A nanobody against a DUF771 protein, change by change

Our starting design is a nanobody, a single antibody domain, modelled against a DUF771 domain-containing protein from Limosilactobacillus.

The nanobody begins as: EVKLVESGGGLVQPGGSLRLSCAASGSDIDFLDMGWYRQTPGKQRDLVADIEIFGTTYYGDSVKGRFTISRDNTKNTVYLQMNSLKPEDTAVYYCYGQDGDGDIYWGQGTQVTVSS

The target, which may be one domain of the full protein, is: MSKVSLSNLEISIPDNLVVIPKTELDRLWNDELVGRMWGITDVAKRLGVSDKWVRNEILYNPRFKLEIENLKLQGVVIKGPGTSPWRFQASKFGPWLDNHIQNFKWS

In silico complex, binder last:
Amino acid sequence: MSKVSLSNLEISIPDNLVVIPKTELDRLWNDELVGRMWGITDVAKRLGVSDKWVRNEILYNPRFKLEIENLKLQGVVIKGPGTSPWRFQASKFGPWLDNHIQNFKWS
Amino acid sequence: EVKLVESGGGLVQPGGSLRLSCAASGSDIDFLDMGWYRQTPGKQRDLVADIEIFGTTYYGDSVKGRFTISRDNTKNTVYLQMNSLKPEDTAVYYCYGQDGDGDIYWGQGTQVTVSS
């Protein structure tokens, strides 16, 4: 760690920016996505749709069959055997959703 | 309303085979994840096998290599072929289905008994 001392220096912070400790930034990121597992309801909230829509248009839609199976192999999407619920690794599944927004059938 | 009816249970000697059937009505099994659980007295229900809508299968460790799950969409029926049966396979076997909304449907169960 290096220090540079600059006397009489003032830095203006634009209204759309904030200064926070790095430890607080790390905490906020960890609270949001890293290490977080989503259920279908979390995915639905992110997309502004119903749980039924997520199941029908993404998880069980043949268009995404190969991609969903690949995400299962990576551990990003988990469908446990039997009646176990779907689970999603938020930090990796979130970006996948963003990259595929144009490919979903919204109506 | 989705209804599931199991059949094919019975008494069989160790080493024998049985085929369980689960006939569905009220929905096409094309739209269901389906499978089988079993329960012995005094124990919790154990997953035996399932088959997802796209055909991916799962088997419990104790039945791998001996049991085979399959579906016949034309008969709206899921089958569980049970080979090399053992006394520890004795249980009530329940068919289940899960639709795209996440609702779970259970059959009434069929008894399988493996005994000399």

Everything you will hear, structures and binding effects alike, is computed rather than measured. Residues are numbered sequentially along each chain, not by an antibody scheme.

The nanobody sits across two neighboring patches. On a largely helical one, its D33 in CDR1 and I53 and F54 in CDR2 gather around target Y60, while D101 in CDR3 rests on target K52. On the target's P81, G82 and T83 loop lie the nanobody's Y37, L47, D50, Y58, Y96 and I104. Each candidate changes the nanobody and is compared with the best design so far.

We begin with E52->Q/Y96->R/I104->T. E52 forms a salt bridge with target K72 but lies near the like-charged E69; Y96 packs against target G82 and T83, and I104 against T83. Placed in the starting design, these changes are predicted to leave binding about where it was. Neutral Q52 hydrogen-bonds to target K72 and the backbone of K79 and G80, but R96 keeps only G82 and T104 loses its contact. New polar bonds may offset a looser hold on the loop.

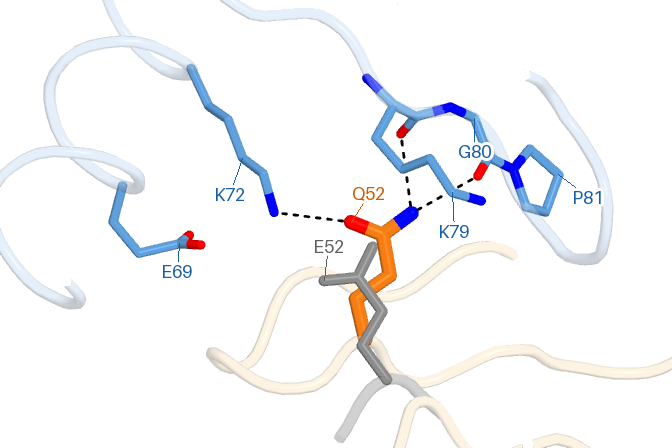
E52->Q beside target E69, K72, K79 and G80, with the old side chain gray, the new one orange and target residues blue. In every panel, a dashed line is a polar contact in that particular model; the text counts only contacts that most of the models share.

Next is D50->F/Y58->F/D101->Y. D50 hydrogen-bonds to the backbone of target G82, Y58 lies on target P81, and D101 on target K52. In the prediction, this set seems to hurt binding. No reliable pose emerges, so we have no new contacts to read. Phenylalanine cannot make the side-chain hydrogen bond of D50, which is one possible cause.

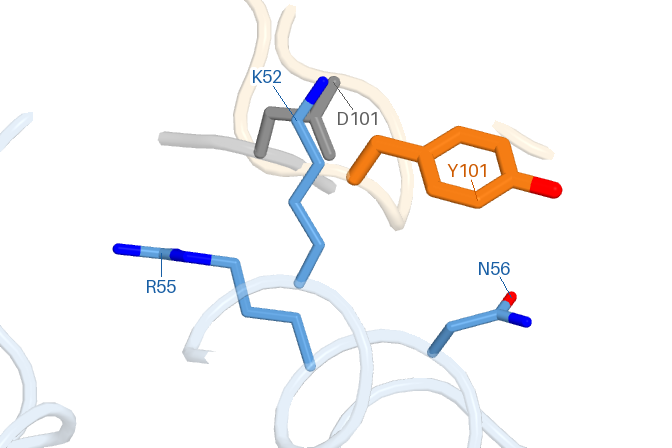
D101->Y with target K52, R55 and N56.

Now take D33->E/F54->S/T56->G. D33 hydrogen-bonds to target Y60, F54 covers target Y60, P62 and K65, and T56 grazes target E69. Predicted binding deteriorates versus the best design so far. The complex is too uncertain to inspect. Serine offers far less packing surface than phenylalanine, but we cannot separate that from the other changes.

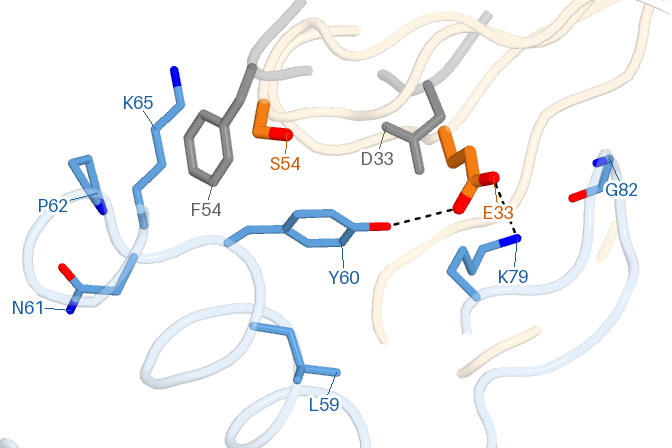
F54->S and D33->E near target Y60, P62, K65 and K79.

Then comes E52->D/F54->Q/D101->R, altering the residues that face target K72, Y60 and K52, respectively. Given these changes, the model would expect essentially unaltered binding. D52 now packs against target Y60, Q54 does too while hydrogen-bonding to its backbone, and R101 only brushes target D51. So a ring at 54 is not indispensable in this company, perhaps because glutamine still reaches Y60.

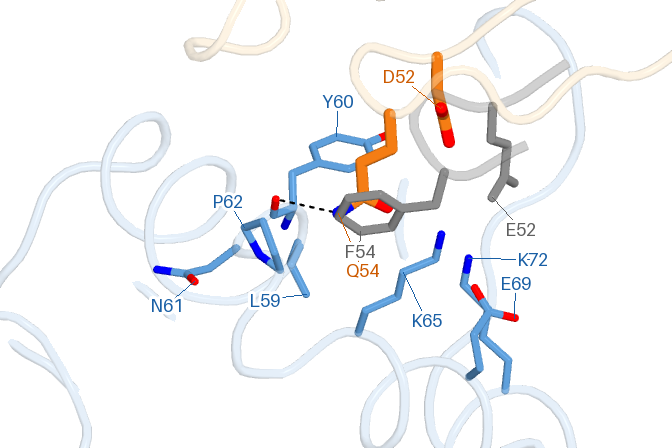
F54->Q and E52->D near target Y60, P62, K65, E69 and K72.

Consider D33->T/Y58->L/G102->A. D33 bonds to target Y60, Y58 rests on target P81, and G102 skims target R55. Put into the best design so far, the trio shifts predicted binding unfavorably. There is no trustworthy pose. Aromatic rings stack well on proline, so leucine may cover P81 less well, though that is conjecture.

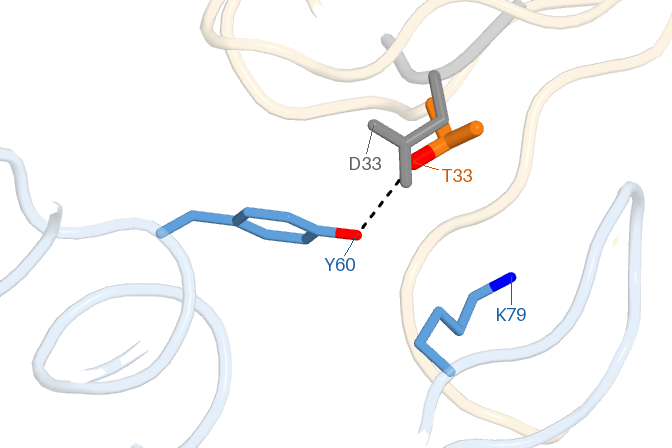
D33->T with target Y60 and K79.

The candidate Y58->L/Y96->L/G100->E replaces the tyrosines lying along target P81 to T83, and a glycine just within reach of target R55 and N56. Computationally, it seems to harm binding. Again the model cannot place the nanobody with confidence. Removing both rings may weaken the hold on the loop, but the added charge could matter too.

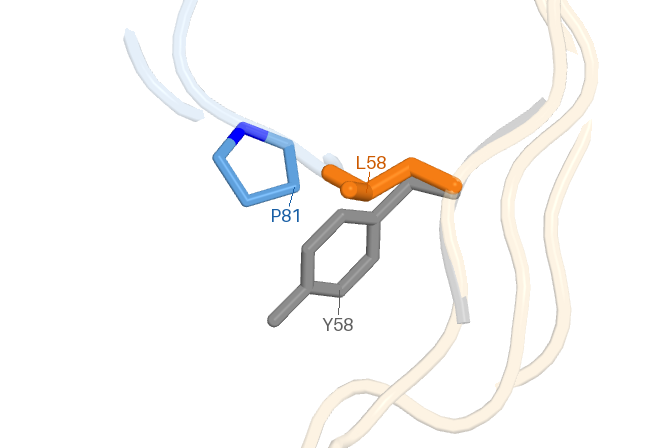
Y58->L beside target P81, with the variant laid onto the earlier design's pose.

Here is a single change, D101->S, at the aspartate resting on target K52. Predicted binding holds steady. Serine packs against the same lysine, and elsewhere the nanobody's T56 gains a hydrogen bond to target E69. We can infer that the negative charge at 101 contributes little, despite its positive neighbor.

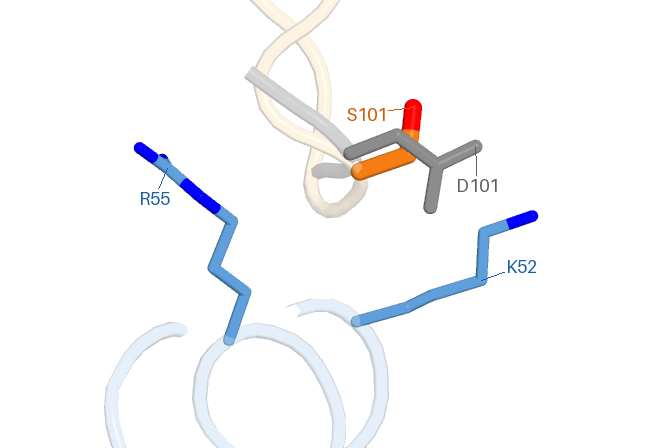
D101->S with target K52 and R55.

Staying in CDR3, we try G100->R/D101->T/G102->T. The glycines lightly touch target R55, with G100 also near N56, and D101 meets target K52. Here the model would expect diminished binding. It finds no dependable pose. Arginine could be repelled by target K52 and R55, or the loop may need flexibility that the glycines supplied.

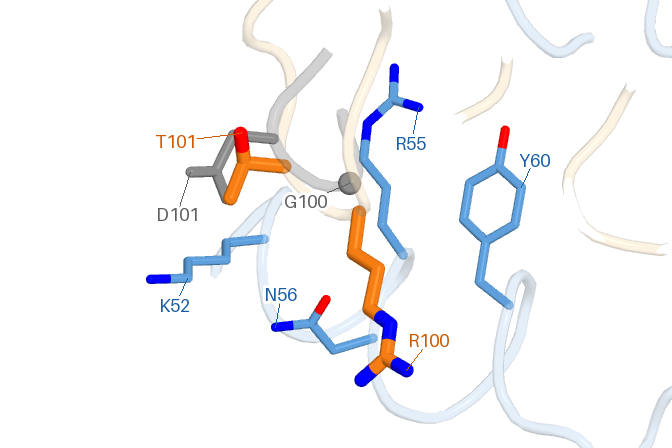
G100->R and D101->T near target K52, R55, N56 and Y60.

Next we have D28->I/G100->S/D101->S. D28 has no stable contact, G100 grazes target R55 and N56, and D101 leans on target K52. In the best design so far, these changes are predicted to shift binding very favorably, and all three are carried forward. S100 takes over the packing on K52, and S101 makes a backbone hydrogen bond with R55. In CDR1, L32 now packs against target R55 and Y60 and D33 forms a salt bridge with target K79, although I53 leaves Y60. I28 still has no steady partner. Small polar residues may let CDR3 settle against the helix. Since D101->S alone made little difference, at least one of its companions seems necessary, but we cannot say which.

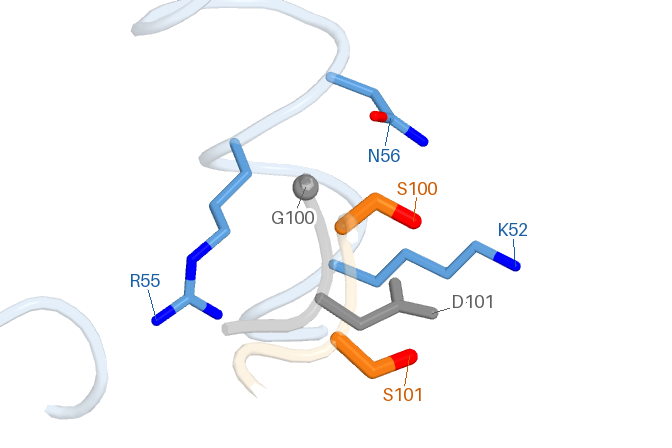
G100->S and D101->S with target K52, R55 and N56.

On this new background, we try D33->Q/Y58->R/Y96->F. D33 engages target Y60 and K79, while the tyrosines cover target P81, G82 and T83. In the model, this seems not to matter much for binding. Q33 hydrogen-bonds to the backbone of G82 instead, and F96 preserves the packing. R58 lies along K79 and P81, though close to the positive charges of target K72 and K79. Retained packing may balance that repulsion.

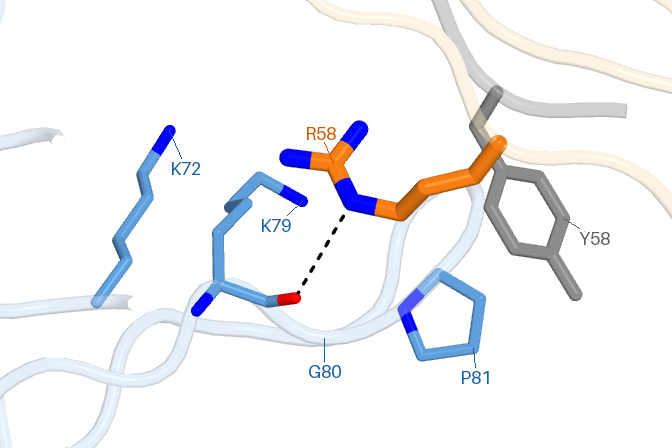
Y58->R near target K72, K79 and P81.

Now D33->V alone, at the aspartate that hydrogen-bonds to target Y60 and pairs with target K79. Computed binding stays level with the best design so far. Valine still packs against Y60, but both polar interactions go, as does the salt bridge from the nanobody's E52 to target K72. These bonds apparently add little overall, perhaps because water competes for the same groups.

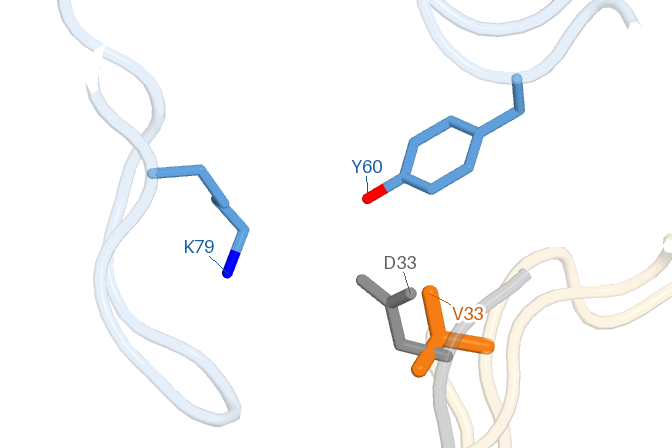
D33->V with target Y60 and K79.

Our next candidate is Q98->E, where the glutamine only just reaches target R55. With this change, the model would expect poorer binding. Yet E98 forms a salt bridge with R55, while the nanobody's E52 loses its packing on target K79. The contacts do not readily explain the result; taking a charge out of water may cost more than the bridge returns.

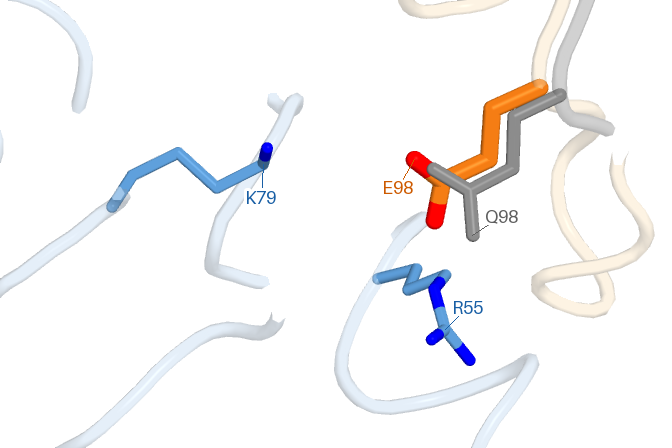
Q98->E with target R55 and K79.

Take D33->Y/E52->M/G102->Q. The acids face target Y60, K72 and K79, and the glycine skirts target R55. Introduced together, the changes are predicted to shift binding sharply for the worse. No convincing pose remains. Since valine was tolerated at 33, losing that charge is unlikely to be the whole story; added bulk may crowd the interface.

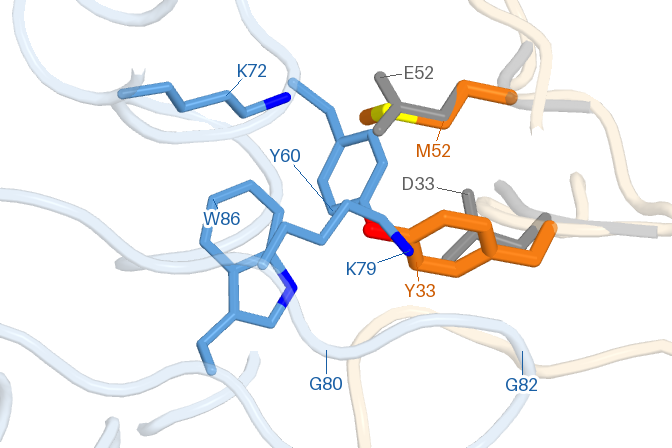
E52->M and D33->Y near target Y60, K72 and K79, with the variant laid onto the earlier design's pose.

We return to E52->D, now by itself. The glutamate bridges to target K72, packs against target K79 and sits near target E69. By the prediction, this change seems to help binding, and we keep it. The shorter D52 leaves those residues and merely brushes target Y60. The nanobody's Y96 gains a hydrogen bond to the backbone of target G82, while D33 loses its bridge to K79. Relief from E69 and a better seat on the loop may outweigh the lost bridges. The earlier candidates with glutamine or aspartate here only held level, so their other changes or their background probably mattered.

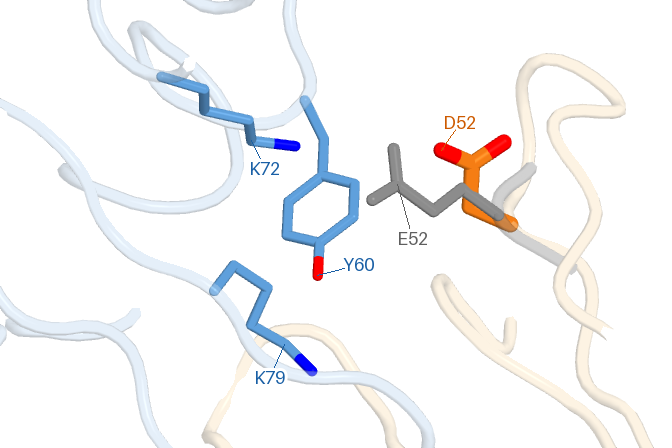
E52->D with target Y60, K72 and K79.

From there we try L32->P/D52->V/F54->V. L32 packs against target R55 and Y60, D52 grazes Y60, and F54 spans target Y60, N61, P62 and K65. Predicted binding falls far below the best design so far. P32 and V52 touch Y60, but the R55 contact from 32 is gone. V54 retreats to P62 and K65, making a backbone hydrogen bond with the latter, and the nanobody's Y96 loses its bond to target G82. Thinner coverage of the helical patch is a plausible cause, and proline may also reshape CDR1.

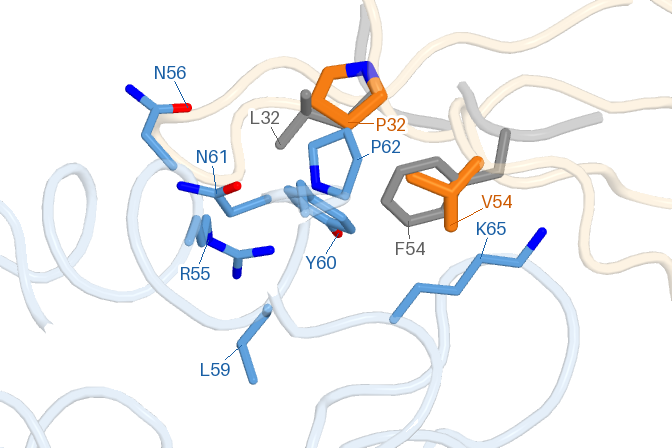
F54->V and L32->P near target R55, Y60, N61, P62 and K65.

F54->Y adds just a hydroxyl to the ring lying across target Y60, N61, P62 and K65. Given this change, the model would expect weaker binding. Y54 hydrogen-bonds to the backbone of Y60 and N61 and still packs on Y60, P62 and K65, though no longer on N61. Perhaps the hydroxyl nudges the ring from its best seat. Polarity alone is an unlikely explanation, since glutamine was tolerated in an earlier combination.

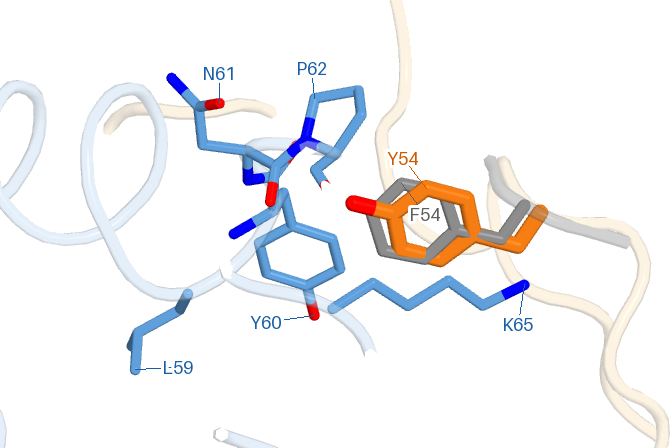
F54->Y with target Y60, N61, P62 and K65.

D30->K reverses the charge of a CDR1 residue with no stable target contact. Placed in the best design so far, it leaves predicted binding much as it was. Lysine finds no partner either, so this position probably faces solvent, where either charge is comfortable.

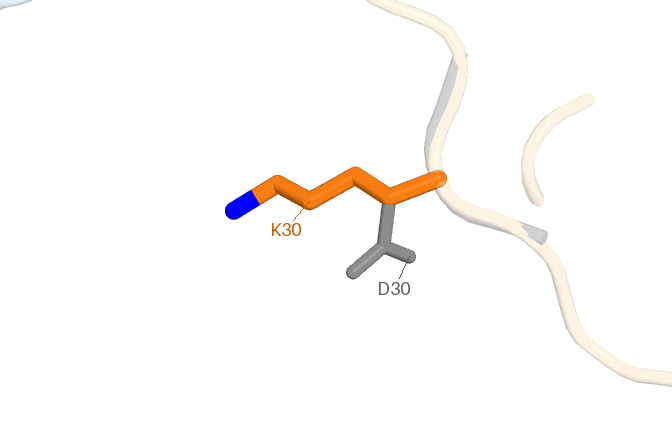
D30->K, with no target residue close enough to be drawn.

Now consider L32->R/D50->G/Y58->W. L32 lies against target R55 and Y60, D50 bonds to the backbone of target G82, and Y58 covers target P81. In the model, this combination seems to hurt binding badly. R32 keeps Y60 and hydrogen-bonds to target N56 but leaves R55, and W58 spreads over P81 and G82. G50 loses contact, and the nanobody's Y96 also gives up its bond to G82. Losing those backbone bonds may be costly, as may putting an arginine where leucine met the positive R55.

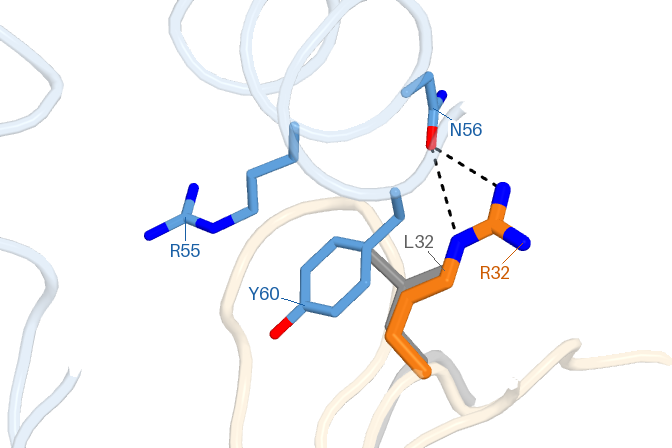
L32->R with target R55, N56 and Y60.

The best design overall therefore carries D28->I/E52->D/G100->S/D101->S. It has a confidently modelled interface and is predicted to bind far better than the starting design.

Its sequence is: EVKLVESGGGLVQPGGSLRLSCAASGSIIDFLDMGWYRQTPGKQRDLVADIDIFGTTYYGDSVKGRFTISRDNTKNTVYLQMNSLKPEDTAVYYCYGQDSSGDIYWGQGTQVTVSS

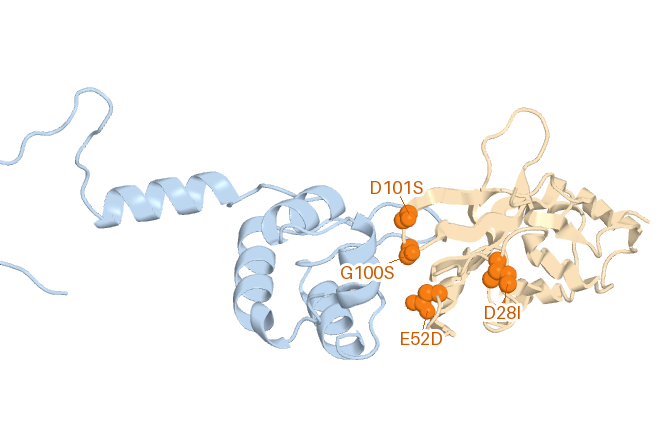
The whole final complex, with the target pale blue, the nanobody pale orange and the side chains that differ from the start as orange spheres.

So what does this target want? The predictions favor surrounding target Y60 with nonpolar side chains at nanobody positions 32, 53 and 54, with phenylalanine preferred over tyrosine at 54. Position 33 joins them and can be aspartate or valine. On the target's P81 to T83 loop, they favor hydrogen bonds to the backbone from Y37, D50 and Y96, with packing from L47, Y58, Y96, I104 and W106. Near target K52 and R55, they favor small serines at 100 and 101, which came in together with I28. At 52 they prefer the shorter aspartate to glutamate, while charge at 30 seems unimportant.

They argue against glutamate at 98, and against replacing L32, D50 or G102, though those positions were only changed in combinations. Above all, an extra salt bridge or hydrogen bond is not enough to improve predicted binding here; the favored design keeps a close fit on both patches.